# Mutating a nanobody against a SleB domain protein

The target is the cell wall hydrolase SleB domain-containing protein from Pteriomorphia.

Target sequence: MTTPTRPWANGAVLGWPSAMSSSEEEKTECPEYSMCFPWSHFPCNIEALTDRVTRVVFGEARGEPYLGQLAVAYTIVNRVGHAGFPNNITAVLSQKAGAKHQYETLDLPEHTANYNAAKASNSDEYKNCTQAAQSALCRTEPDPTGCAVNFCAVDPCAATDSNDWWTAVNKMKIGNHYFICLVPK

Starting nanobody, numbered sequentially: QVQLQESGGGLVQAGGSLRLSCAASGSTFDLNDMGWYRQAPGKEREQVAGILNNGLTKYADSVKGRFTISRDNDTVYLQMNSLKPEDTAVYYCAAATFWFGRRGRYEEYWGQGTQVTVSS

Predicted complex (target, then binder):
Amino acid sequence: MTTPTRPWANGAVLGWPSAMSSSEEEKTECPEYSMCFPWSHFPCNIEALTDRVTRVVFGEARGEPYLGQLAVAYTIVNRVGHAGFPNNITAVLSQKAGAKHQYETLDLPEHTANYNAAKASNSDEYKNCTQAAQSALCRTEPDPTGCAVNFCAVDPCAATDSNDWWTAVNKMKIGNHYFICLVPK
Amino acid sequence: QVQLQESGGGLVQAGGSLRLSCAASGSTFDLNDMGWYRQAPGKEREQVAGILNNGLTKYADSVKGRFTISRDNDTVYLQMNSLKPEDTAVYYCAAATFWFGRRGRYEEYWGQGTQVTVSS
């Protein structure tokens, strides 16, 4: 005879806090995973991080179909797991080559102005880019690219073929962009 | 415009050591990729070692365990130990910047080269 999880006697009420804690996801991993659990006990600037990801998706892909916006959002998340890139979202977004950001839109003040206007008006483009950003950060929708860390408007993607570190694989077109995974040479 | 300046080359006896240095100037000092290439007379240029701005390294098989690449911002070093006559070549510092996304851009830069000669 197995003792039930003891909601029984007064139940899992006695196990309630521990069951909630164990099932409340990964609160101890604050940066990326905590943004998917709004009842986290430890402060993490989740709104600011989500806003920064949304800002990039908007600037790079606001005119793209939703799947293309989601794909751009996933390039940010996929870079975190890639040996050629920084190991957290903030650093991925801040990454530069020379004086320029890896995400070009961050170098363009007019893109920031357009984003702020879209956010203030709660436009459909803003909402779609926000959903794409949240979905990628929380992995609540499948990655349409599987593994992409790069995208470009013109095939072939210039930086991919010239470097000595990475081989481009799984190229696919979504909207007006080509998405590429990078594997070790 | 980025310019690369090598130093530290020279003549050394087999089994000896040299340390090459390469400093970048004229940039914001956030180059993605830096590394060393070499070209012996009559041969194709080959990569010796590379290092990314995040510290990831790689080496040609012929130098693994003997050479160590390191980087401090936009200055790259190559410590060459247990040198062999086969290591005799002109050593070039190289750097690259690349941007992904719609910009889709790649720029590379090369130093003038420094001679390394390993005598028997």
């Amino acid at each position: 005879m197995t003792t039930p999880t003891r909601p029984w006697a007064n139940g899992a009420v006695l196990g309630w806090p521990s069951a909630m804690s164990s099932s409340e996801e990964e609160k101890t991993e604050c940066p990326e995973y905590s943004m998917c659990f709004p009842w986290s006990h430890f402060p993490c600037n989740i709104e600011a991080l989500t806003d920064r990801v949304t800002r990039v998706v908007f600037g790079e892909a606001r005119g793209e179909p939703y799947l293309g916006q989601l794909a751009v959002a996933y390039t940010i998340v996929n870079r975190v797991g890639h040996a050629g890139f920084p190991n957290n979202i903030t650093a991925v977004l801040s990454q530069k080559a020379g004086a320029k950001h890896q995400y070009e839109t961050l170098d363009l003040p007019e893109h920031t102005a357009n984003y702020n206007a879209a956010k203030a008006s709660n436009s459909d483009e803003y909402k779609n880019c926000t959903q794409a950003a949240q979905s990628a950060l929380c992995r609540t929708e499948p990655d349409p690219t599987g593994c992409a860390v790069n995208f470009c408007a013109v095939d072939p993607c210039a930086a991919t073929d010239s470097n000595d570190w990475w081989t481009a694989v799984n190229k696919m077109k979504i909207g007006n962009h080509y998405f590429i995974c990078l594997v070790p040479k | 415009q980025v310019q690369l300046q090598e130093s530290g080359g020279g003549l050394v006896q087999a089994g000896g050591s040299l340390r090459l240095s390469c400093a970048a100037s004229g940039s914001t000092f956030d180059l993605n990729d830096m590394g060393w290439y070499r070209q012996a007379p009559g041969k194709e240029r080959e990569q010796v070692a590379g290092i990314l701005n995040n510290g990831l390294t790689k080496y040609a098989d012929s130098v693994k365990g003997r050479f160590t690449i390191s980087r401090d911002n936009d200055t790259v070093y190559l410590q060459m130990n247990s040198l062999k006559p086969e290591d005799t070549a002109v050593y070039y510092c190289a750097a690259a910047t690349f941007w992904f996304g719609r910009r889709g851009r790649y720029e590379e830069y090369w130093g003038q080269g420094t001679q390394v000669t390993v005598s028997s």

Every structure, gain and loss described here is a computational estimate, not a measurement.

1. What does L52H+Y106D do to the starting nanobody, our first template? The mutant scores far below it. In the template, L52 rests against target W165, and Y106 against target S162 and N163. The mutant cannot be placed reliably, so it is only an inference that the more polar replacements spoil this packing.

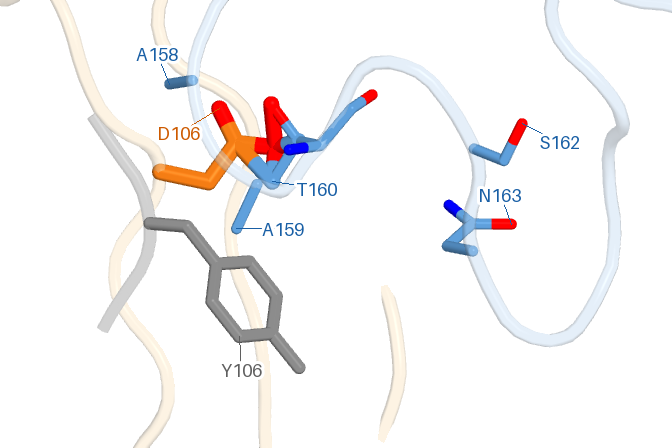
Y106D near target A159, S162 and N163, with the old side chain gray, the new one orange and target residues blue. Throughout, dashed lines are the polar contacts of just the one model drawn; the text goes by what most predictions agree on, which may be fewer bonds.

2. How does T28W+L56F fare? It is predicted to be very harmful. Binder T28 has no consistent partner, while L56 fits against target A83, W165 and W166. A phenyl ring may crowd that spot, but without a trustworthy structure neither mutation can be singled out.

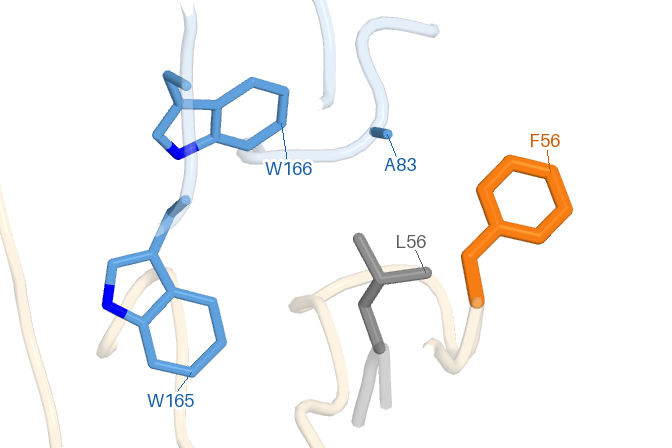
L56F beside target A83, W165 and W166.

3. What happens with G101S+R103H in CDR3? The pair is computed to be favorable and becomes the template. G101 forms backbone hydrogen bonds with target N150 and F151, whereas serine lies against target E104. Histidine gives up arginine's salt bridge to target D107 but hydrogen-bonds to E104. Closer engagement of that glutamate may explain the gain.

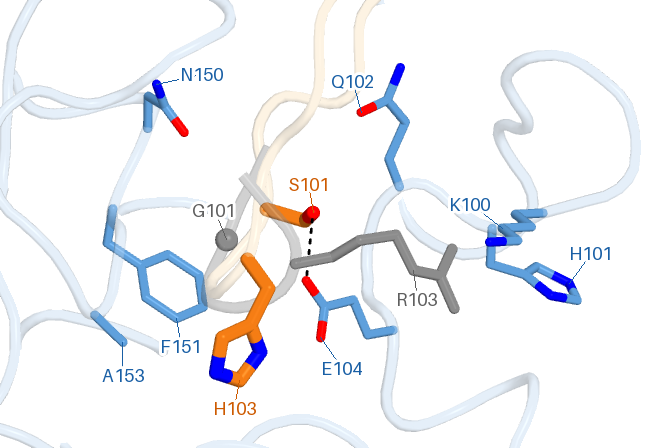
G101S+R103H among target K100, E104, N150 and F151.

4. What follows from G50S+L52N+W99F+S101P? Predicted binding is much weaker, and no dependable pose emerges. In the template, G50 grazes target W165, L52 packs against it, and W99 hydrogen-bonds to the backbone of target A97. Asparagine is less hydrophobic than leucine, phenylalanine lacks tryptophan's ring NH, and proline constrains the loop beside target E104. Any of these could contribute.

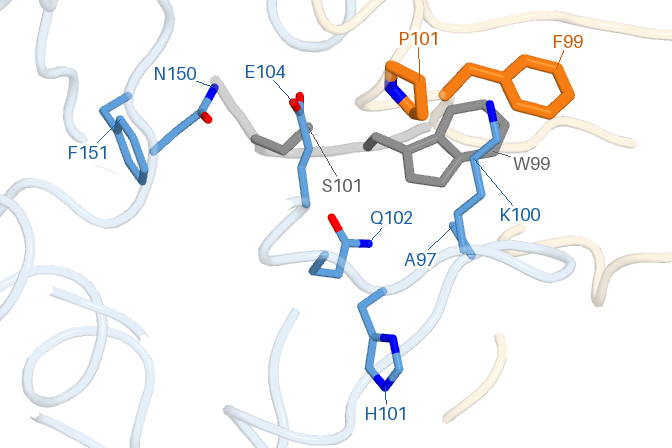
S101P+W99F laid onto the template's pose, near target A97, K100 and E104.

5. How does the complex respond to T97Y+E108K? These mutations are predicted to stabilize it, and both carry forward. T97 only brushes target G98, while the larger tyrosine covers target A97 and G98. E108 has no regular partner, but lysine reverses the charge and forms a salt bridge with target D164. Either the packing or the charge pairing could be responsible.

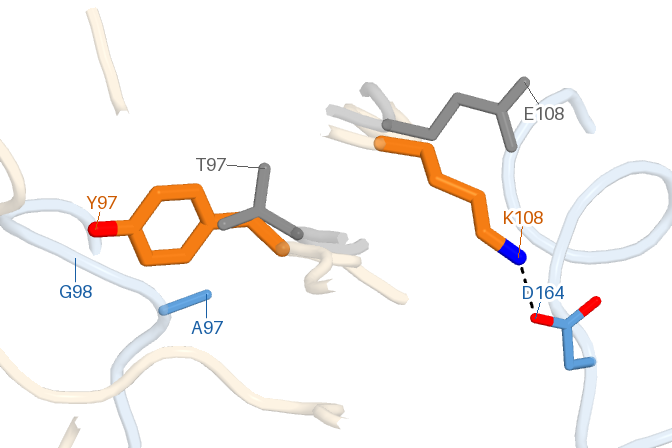
T97Y+E108K with target A97, G98 and D164.

6. What about N53W+G55D in CDR2? The mutant scores above the template and replaces it. Neither original residue holds a lasting contact. W53 lies against target F85 and P86 and hydrogen-bonds to the backbone of target G84, while D55 remains unengaged. Tryptophan is thus the likelier contributor, though it is not tested alone.

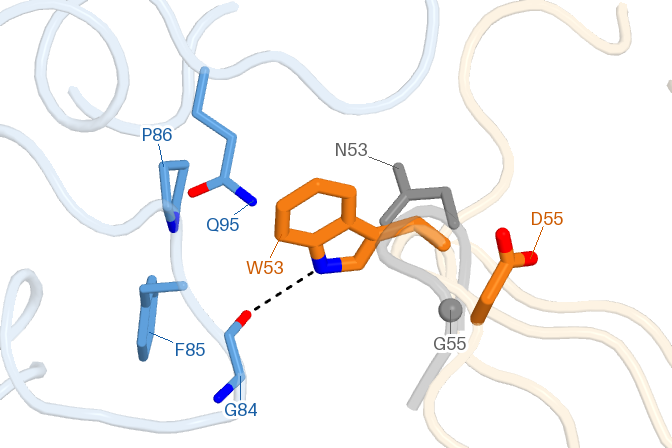
N53W+G55D with target G84, F85 and P86.

7. Where does F29D+N32T+S101G+R102L lead? Predicted binding is stronger, and this becomes the template. Leucine loses arginine's salt bridge to target E60 but nestles against target F151, C152, A153 and H177, a patch that plausibly suits a nonpolar side chain. The restored G101 regains its backbone hydrogen bond to target F151. D29 keeps the backbone bond to target G98 and touches neighboring A99, while residue 32 stays marginal. The credit cannot be divided among them.

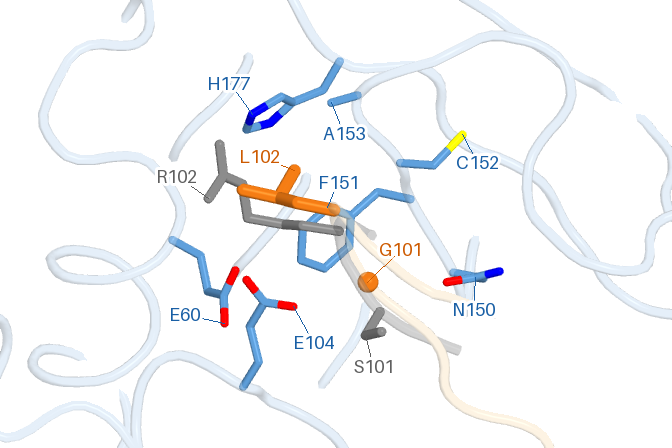
R102L+S101G among target E60, F151, C152, A153 and H177.

8. What is the effect of D30K+F100D? It is computed to be highly unfavorable. F100 sits among target F85, Q102, N150 and L182, whereas aspartate makes only glancing contact. K30 still touches target K96 and A97 but lacks D30's hydrogen bonds to target G98 and A99. Putting a small, charged group in a partly hydrophobic site probably compounds that loss.

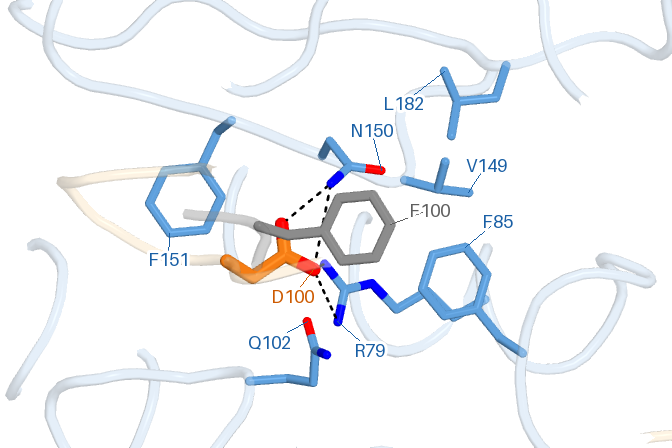
F100D among target F85, Q102, N150 and L182.

9. How does G104R+Y106T compare with the template? It scores far below. Where glycine hardly meets the target, R104 forms a salt bridge with target E104. T106 hydrogen-bonds to target S162 but loses tyrosine's packing against target A159 and N163. Binder W99 and G101 also lose hydrogen bonds to the target backbone, suggesting that the new polar contacts do not repay a disturbed loop.

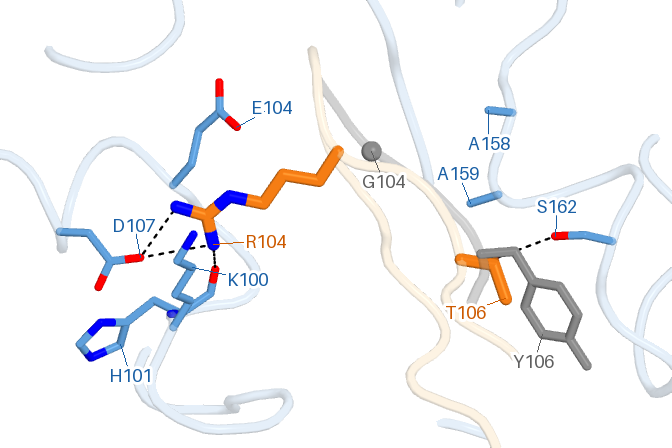
Y106T+G104R near target K100, E104, A159 and S162.

10. What comes of T32I+I51V? The pair is predicted to be very harmful. I32 packs against target A97, which threonine only skims, and residue 51 scarcely reaches target W165 in either form. Binder D29, W53 and F98 lose some packing, but the contacts do not readily explain so large a drop.

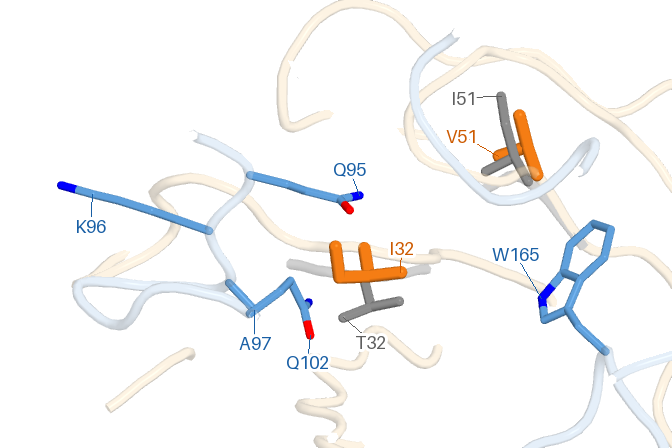
T32I+I51V with target A97 and W165.

11. And I51Q+L52V? Predicted binding is much weaker. Valine keeps leucine's contact with target W165 and adds W166, while residue 51 remains peripheral. Binder W53, however, loses its hydrogen bond to target G84. The mutations may alter how CDR2 presents that tryptophan.

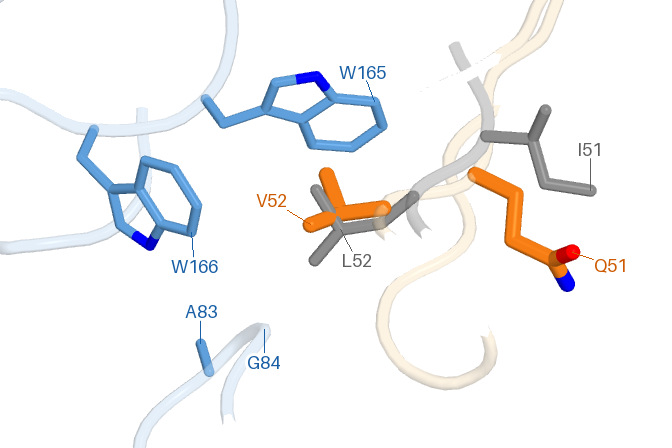
L52V+I51Q near target G84, W165 and W166.

12. What does L52E+L56M do? It is predicted to destabilize the complex greatly. Both new side chains touch target W165, as the leucines do, but the nanobody shifts and its D29 and D30 lose hydrogen bonds to target G98 and A99. Glutamate may be poorly suited to an aromatic surface next to the target's acidic D164.

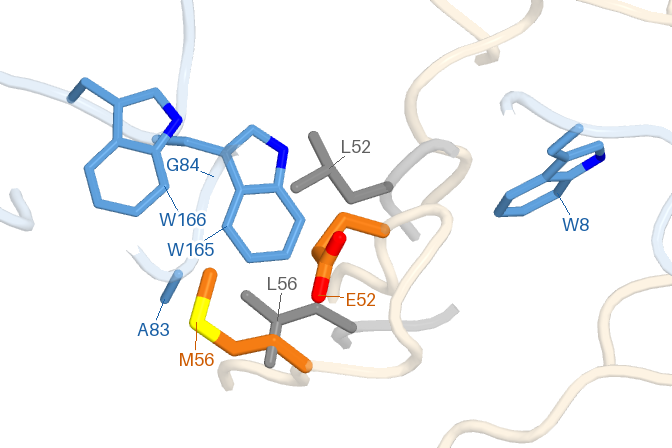
L52E+L56M beside target A83, W165 and W166.

13. How does L52M+W53F+Y97V+Y106H turn out? It is computed to be strongly unfavorable. M52 still meets target W165, and H106 preserves tyrosine's packing while adding hydrogen bonds to target S162. However, F53 lacks tryptophan's bond to target G84 and its contact with P86, and V97 largely withdraws from target A97 and G98. These losses may outweigh the additions.

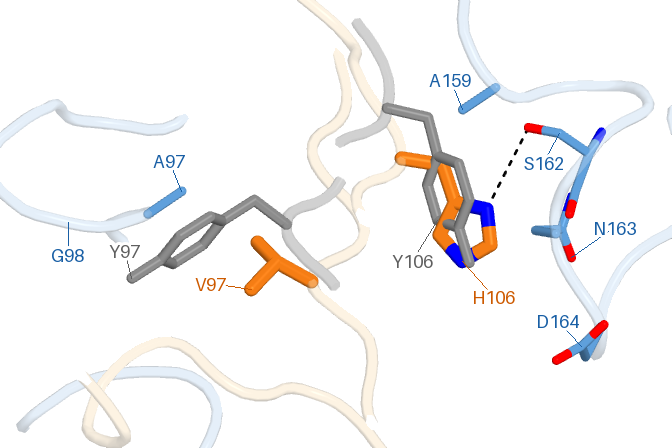
Y106H+Y97V with target A97, G98, S162 and N163.

14. What results from G101T+L102R? The mutant scores below the template. Arginine recovers the salt bridge to target E60 but lacks leucine's packing against target C152. Threonine trades glycine's backbone bonds to target N150 and F151 for a hydrogen bond to target E104. The salt bridge apparently does not offset the altered fit.

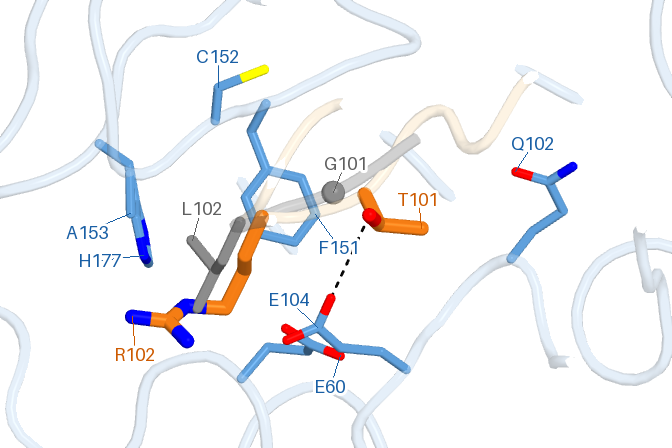
L102R+G101T among target E60, E104, F151 and H177.

15. What happens with G50Y+W53F+H103N+Y106L? Predicted binding is far weaker. Y50 packs against target W165, which glycine only grazes, and reaches the backbone of target K185. F53 loses the hydrogen bond to target G84 but gains a backbone bond to A83. N103 holds target E104 as histidine does, while L106 lets go of target S162 and N163. The pose moves, perhaps to accommodate Y50, and CDR1 loses contacts.

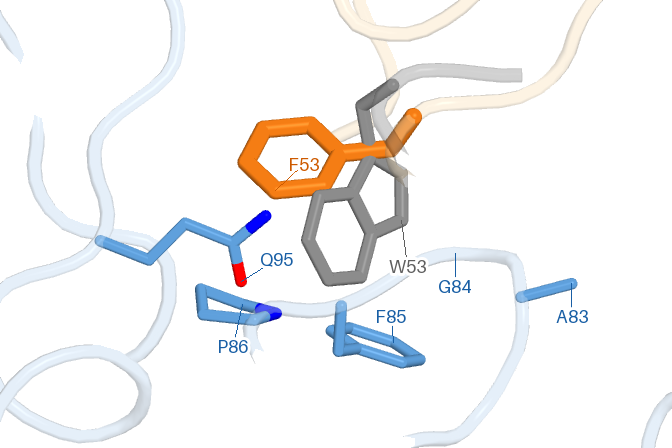
W53F near target A83, G84, F85 and P86, with the template laid onto the mutant's pose.

The best design overall is mutant 7, which scores far above the starting nanobody and has a confidently predicted interface. It carries F29D+N32T+N53W+G55D+T97Y+R102L+R103H+E108K.

Final sequence: QVQLQESGGGLVQAGGSLRLSCAASGSTDDLTDMGWYRQAPGKEREQVAGILWNDLTKYADSVKGRFTISRDNDTVYLQMNSLKPEDTAVYYCAAAYFWFGLHGRYEKYWGQGTQVTVSS

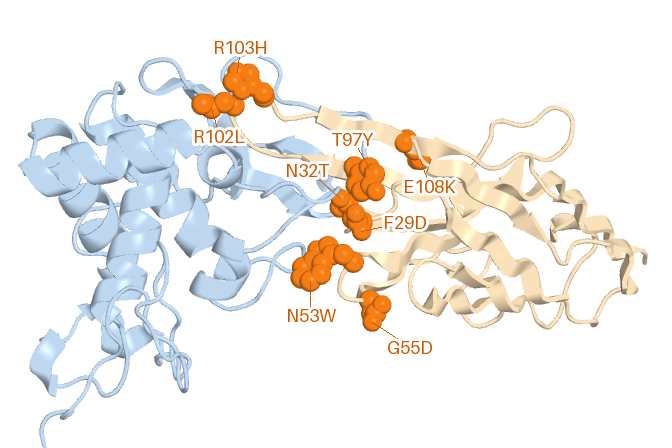
The final complex, with the target pale blue, the binder pale orange and side chains that differ from the start as orange spheres.

The predictions favor a CDR3 that combines hydrophobic packing with backbone hydrogen bonds. That means an aromatic F100 against target F85 and L182, a compact G101 bonded to target N150 and F151, and a nonpolar L102 against target F151 to A153. Around this core, they favor tyrosines at 97 and 106, a hydrogen-bonding H103 facing target E104, and a positive K108 facing target D164. In CDR2, they favor W53 along target G84 to P86 and leucines at 52 and 56 on target W165. In CDR1, they favor D29 and D30 bonded to the backbone around target G98.

Because mutations always come in groups, these preferences are inferences. The predictions argue against a small, charged residue at binder position 100 and against replacing I51, L52, W53, L56 or Y106, since every mutant that does so scores far lower. They also caution against adding a salt bridge at the expense of existing packing and backbone hydrogen bonds.